The binder covered a surface made largely of loops on its target, an NADP-dependent oxidoreductase domain-containing protein from Flavobacteriaceae. It was a 78-residue minibinder that met this surface mainly through two helices. All structures and effects reported here were computational predictions, not measurements.

Target sequence: MIDKLILGTVQLGLDYGINNCSGKPTQEEAFSILNYAYDKGLRKLDTAEAYGNSIEIIGAFHKAYSNKRFRVISKLNPLVDATSMDLRTYVAETLNTLSVNELHAYMFHSYNSLKINPSLFKDFIELKNKGIVKNIGVSVYTNDEIEDIIENFSEFDFIQIPFNLLDNSKKRKDLIVKAKQKNIDTHTRSTFLQGLFFKKDQELQSRLTPLKPYLSKLNSIANRWQIPIEALALQYVLQKTYIENVLIGVETRTQLEANLVICNTYRDVDWTEIDKIDVNELDLLNPANWA

Starting binder sequence: GEVFVKVSYTELVKLLKRLQRAVKEKDLSEGTKKATRRAIKKALHYIVMSDDRSPGNPVRISESLYQTVKKLGKELLN

Here is the predicted structure of the unmutated complex.
């Protein structure tokens, strides 16, 4: 299970945490998280050029702990001017900062970033062919976007999509399997849907009221199988054989430790009960619509 | 609390790219360059944290920051 995990690093580089509780860690705190992750067998980090100083922190870690090298996934800055850039030079700066010889993967940060800069897709393929990056990918959201990648950008090695207890197999599995038939792997994000699954009824924003029946069902399932909701959420995604990698984000070593305990426990659930949940209010699964 | 607005991903990226170019190419005071780079950096945070990739891609961004970016646009690009 731990070999499926990718540790997200946006919280290392920005003054913005997933829960907004802890703020940005110091370099010392970041190193504590990264050391613990490495010692437990995590080998993949997800970063981006736009994540503040996250790349610099990872590079400092690699210099300070020269026997502990992560496989790094980075993403193209969405503000790049495609008409005047040399992508190889840009990525070479990232490799130097990270103190690595290659990226495990390089990504378009979003579907829209790909569509604004479509000429760069050829450049991504060239970076892969030269061994500068091992894999190329794109973060997408809608099933229509997934379909477009399968049909028109099939040289991507992977897509990253939301996948969780409510944005689940019912919505996503058919296209994930279709992508895999084209040798396009699936990485997942939003396992905890920004903490939605942990909210008590009185904490739920009024516009999310239509989700209450689904959240009630999830809690009923968790209670019946005697599993914490956090473990239900993470294990549901980890158990999917058609998912190659699962992103987790943490602000503290304690949060990371809790997630790693879950990786080895709470497996005795009929996951088809989750697969059958069919959320009709699709716009409410997108956190951009919650405010 | 902080007030947020939804803006077009494409329009925000276009505006920020123009501001980024203006900082490089125009004869601006160092104070103006620093303020503009800071606003671009902060707005980029909201772009990458607003992970909506559907058509019409809204970015959920601080209203005060968005007004700052628009004001800089009016001052530096016109």

Initially, the first helix lay against target L79 and N112, while the second reached target L14, P78, H109 and R189. Each candidate was compared with the parent sequence, the best design at that point.

## Candidate 1: D51W and R53N

Predicted affinity for the D51W/R53N variant went down. In the second helix, W51 gave up a salt bridge to target R189 and rested against target residues including Y141 and P287. N53 lost a hydrogen bond to the target H109 backbone but bonded to target N112. The new contacts apparently did not offset the losses.

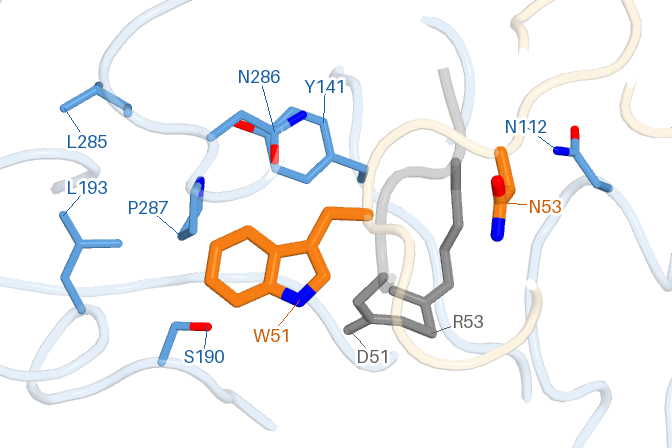
D51W and R53N near target N112, Y141 and P287, with old side chains gray, new ones orange and target residues blue. Throughout, dashed lines are the polar contacts of just the one model drawn; the description keeps to bonds found in a majority of the models.

## Candidate 2: Y9F

Y9F retained about the predicted affinity of the parent sequence and was not adopted. This first-helix ring still touched target N112, but removing its hydroxyl ended a hydrogen bond to target S110, which presumably contributed little.

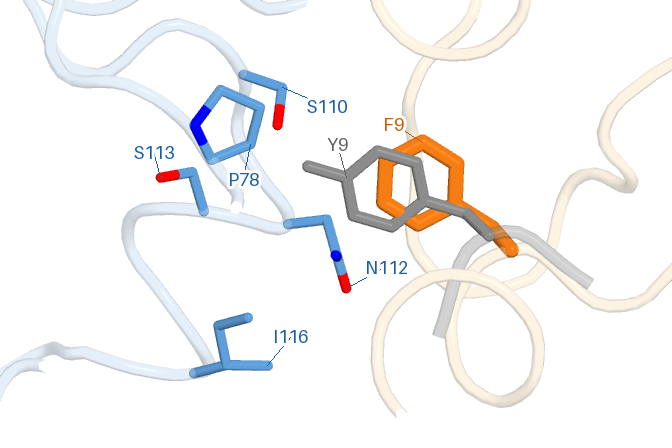
Y9F beside target S110 and N112.

## Candidate 3: L16F and D52P

For the L16F/D52P variant, predicted binding deteriorated sharply. Binder L16 had touched target L79, and binder D52 had hydrogen-bonded to target N286. The variant could not be placed reliably, so its contacts offered no explanation. Proline, lacking a backbone hydrogen-bond donor, may have disturbed the second helix.

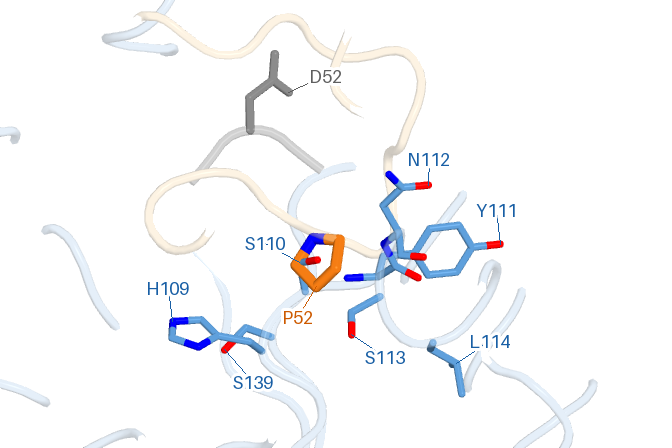
D52P near target H109, S110 and N112, with the variant superimposed on the earlier pose.

## Candidate 4: K17R and R53L

K17R with R53L appeared to boost predicted binding greatly, and both entered the parent sequence. In the first helix, R17 hydrogen-bonded to the target backbone at P78, L79 and V80, where lysine had bonded only to V80. L53 settled against target Q194 and P287, removing a positive charge from beside target R189. Either the added bonds or the relief of repulsion could have outweighed the losses, which included the salt bridge of binder D51.

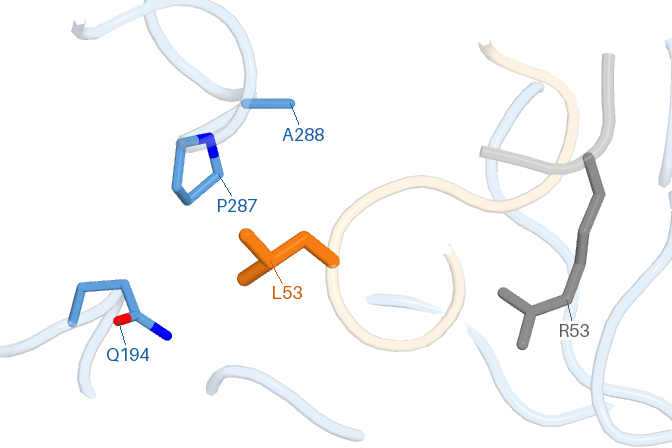
R53L near target Q194, P287 and A288, with the old binder superimposed on the new pose.

## Candidate 5: D51E and G56D

D51E with G56D disfavored predicted binding. The longer E51 contacted target R189 but lost hydrogen bonds to target S110 and N112, while binder D52 lost its bond to target Y51. Binder loop position 56 only grazed the target in either form, so the disrupted polar contacts were a plausible cause.

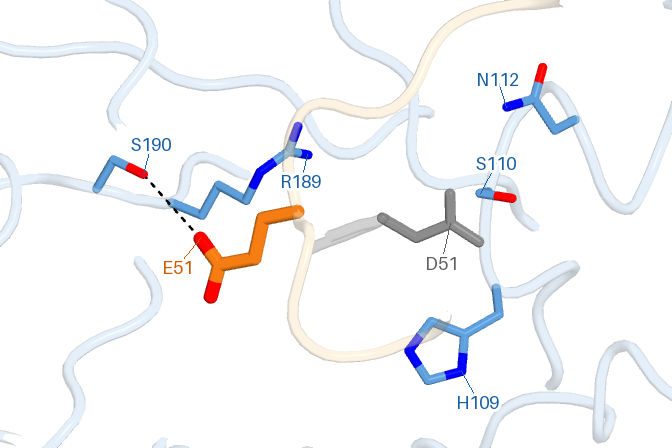
D51E among target S110, N112 and R189.

## Candidate 6: V13R and P55K

Predicted affinity for the V13R/P55K variant fell steeply. In the binder loop, P55 had nestled against target S110, Y141, R189 and their neighbors, whereas lysine found no lasting contact. On the first helix, R13 gained a salt bridge to target D81 and a bond to the target P78 backbone. Binder R17 meanwhile lost two backbone bonds, suggesting that the arginines competed.

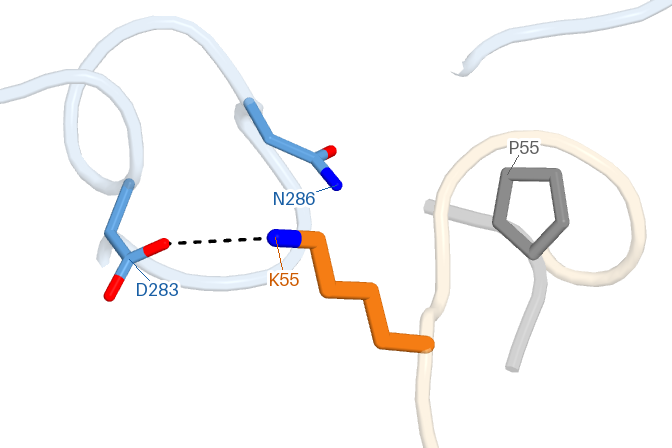
P55K near target D283 and N286, with the old binder superimposed on the new pose.

## Candidate 7: T10Y and H45I

T10Y with H45I left predicted affinity about level, and neither was kept. Binder position 10 still met target I116, and position 45 still met target L14, suggesting that these nonpolar contacts tolerated different side chains.

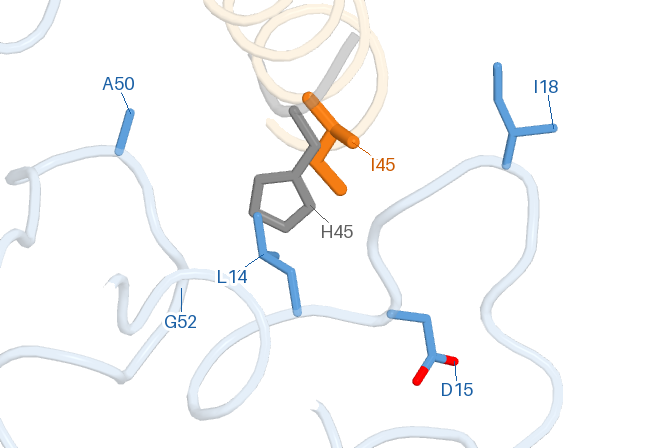
H45I beside target L14 and I18.

## Candidate 8: Y9W

For the Y9W variant, modelled binding improved, and the substitution was carried forward. Tryptophan kept the tyrosine's contacts with target N112, S113 and I116 and added target P78. The larger ring probably bridged the two target segments better.

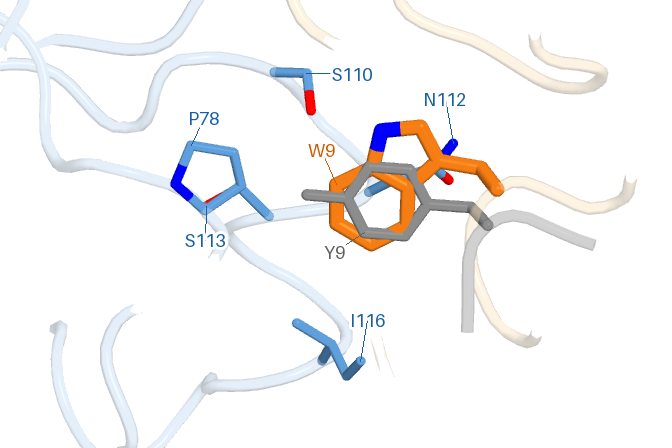
Y9W among target P78, N112, S113 and I116.

## Candidate 9: K41E and S54G

K41E with S54G appeared to strengthen predicted binding, and both joined the parent sequence. Position 41, in the second helix, made no persistent target contact before or after. In the loop, G54 gave up serine's packing against target Y141 and its hydrogen bond to target N286, while binder P55 gained a backbone bond to target N112. Glycine may have let the loop resettle, although its effect was not isolated.

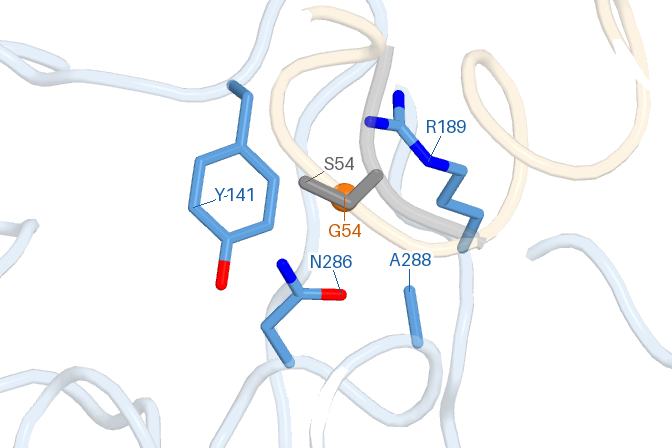
S54G near target Y141, R189 and N286.

## Candidate 10: Q20I and D51L

Q20I with D51L strongly disfavored predicted binding. I20, in the first helix, still touched target L79 but could not hydrogen-bond to its backbone. L51 shifted from target S110 to H109, and binder W9 and V48 both lost contact with target P78. Replacing the two polar residues seemed to unsettle the surrounding packing.

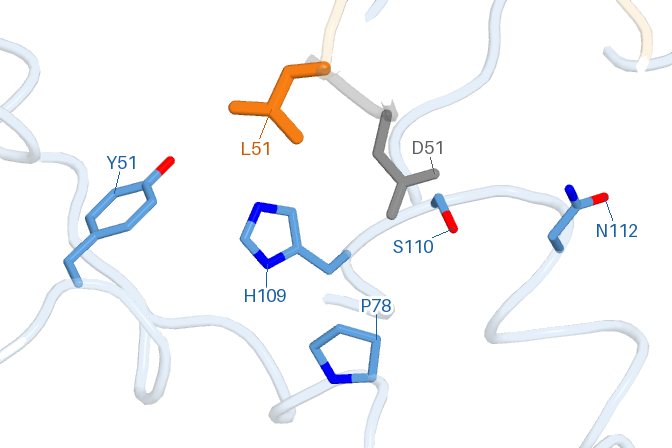
D51L near target P78, H109 and S110.

## Candidate 11: I40F and V48M

Predicted affinity for the I40F/V48M variant declined. Binder V48 had fitted among target A50, Y51, P78 and H109. Methionine kept only Y51 of these and extended to target V10 and Y16, suggesting that compact valine suited the site better. Binder position 40 made little contact with either side chain.

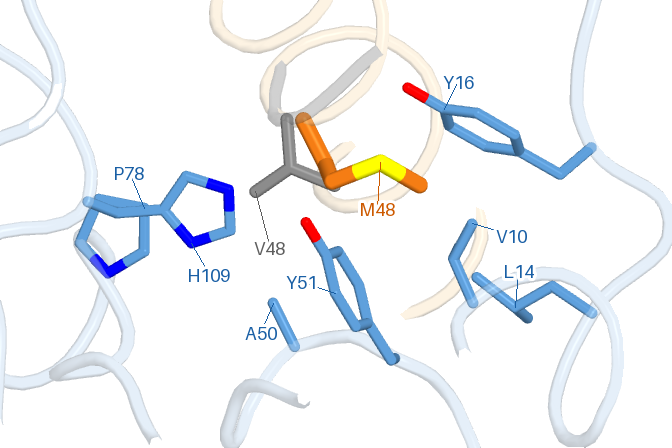
V48M among target V10, Y16, Y51 and P78.

## Candidate 12: G54L

G54L diminished predicted affinity relative to the parent sequence. Leucine reached target A288, but binder P55 lost its backbone bond to target N112, consistent with a loop that benefited from a small, flexible residue.

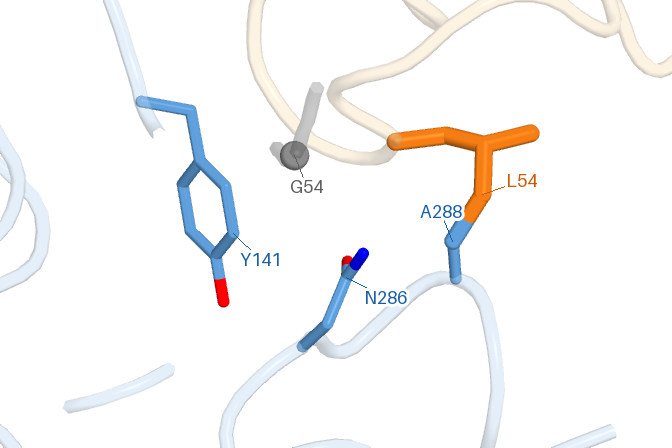
G54L near target Y141, N286 and A288.

## Candidate 13: W9F and L53V

For the W9F/L53V variant, computed binding deteriorated greatly. F9 no longer reached target P78, and V53 lost target Q194. Binder Q20 and P55 also lost hydrogen bonds. Both smaller side chains may have lacked the necessary reach, but their effects could not be separated.

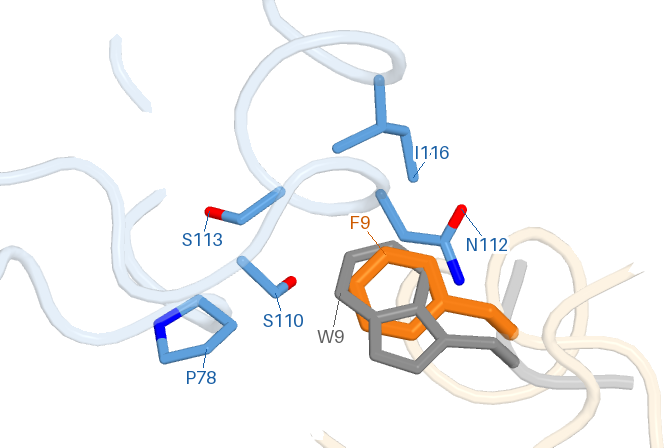
W9F among target P78, N112, S113 and I116.

## Candidate 14: H45Q and L53Q

H45Q with L53Q appeared neutral for predicted binding, and the parent sequence stood. The glutamines preserved contact with target L14 and Q194, respectively. Reach therefore seemed to matter more than hydrophobicity at binder position 53.

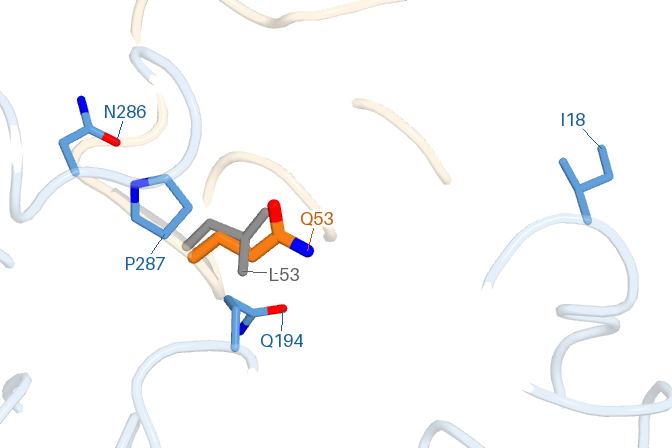
L53Q near target Q194 and P287.

## The resulting interface

The best design was candidate 9, which carried Y9W, K17R, K41E, R53L and S54G. Its interface was modelled with confidence, and its predicted binding far exceeded that of the start.

Final binder sequence: GEVFVKVSWTELVKLLRRLQRAVKEKDLSEGTKKATRRAIEKALHYIVMSDDLGPGNPVRISESLYQTVKKLGKELLN

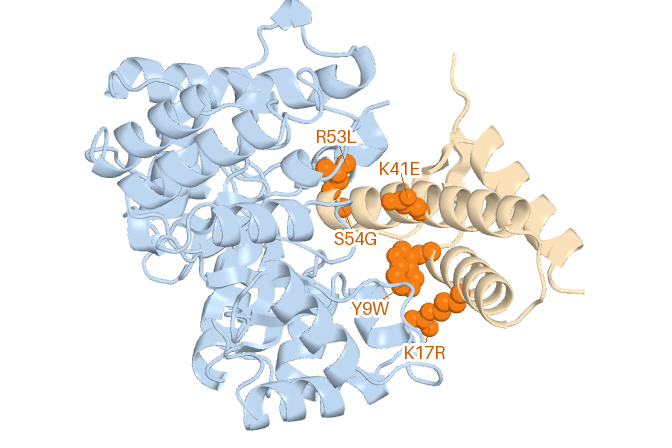
The final complex, with the target pale blue, the binder pale orange and side chains that differ from the start as orange spheres.

On the binder's first helix, the predictions favored tryptophan at 9, spanning target P78 and I116, the only gain traced to a single substitution. Around target L79, the favored design placed nonpolar binder V13 and L16, with R17 and Q20 bonding to the target backbone and R21 pairing with target D81.

On the second helix and following loop, the predictions favored compact V48, aspartates at 51 and 52, an uncharged residue at 53 long enough to reach target Q194, and glycine and proline at 54 and 55. Position 45 appeared tolerant. Leucine at 54 was disfavored on its own. On the weaker evidence of paired substitutions, the predictions also argued against arginine at 13, loss of the hydrogen-bond donor at 20, larger residues at 48 or 51, proline at 52, valine or a positive charge at 53, and lysine at 55.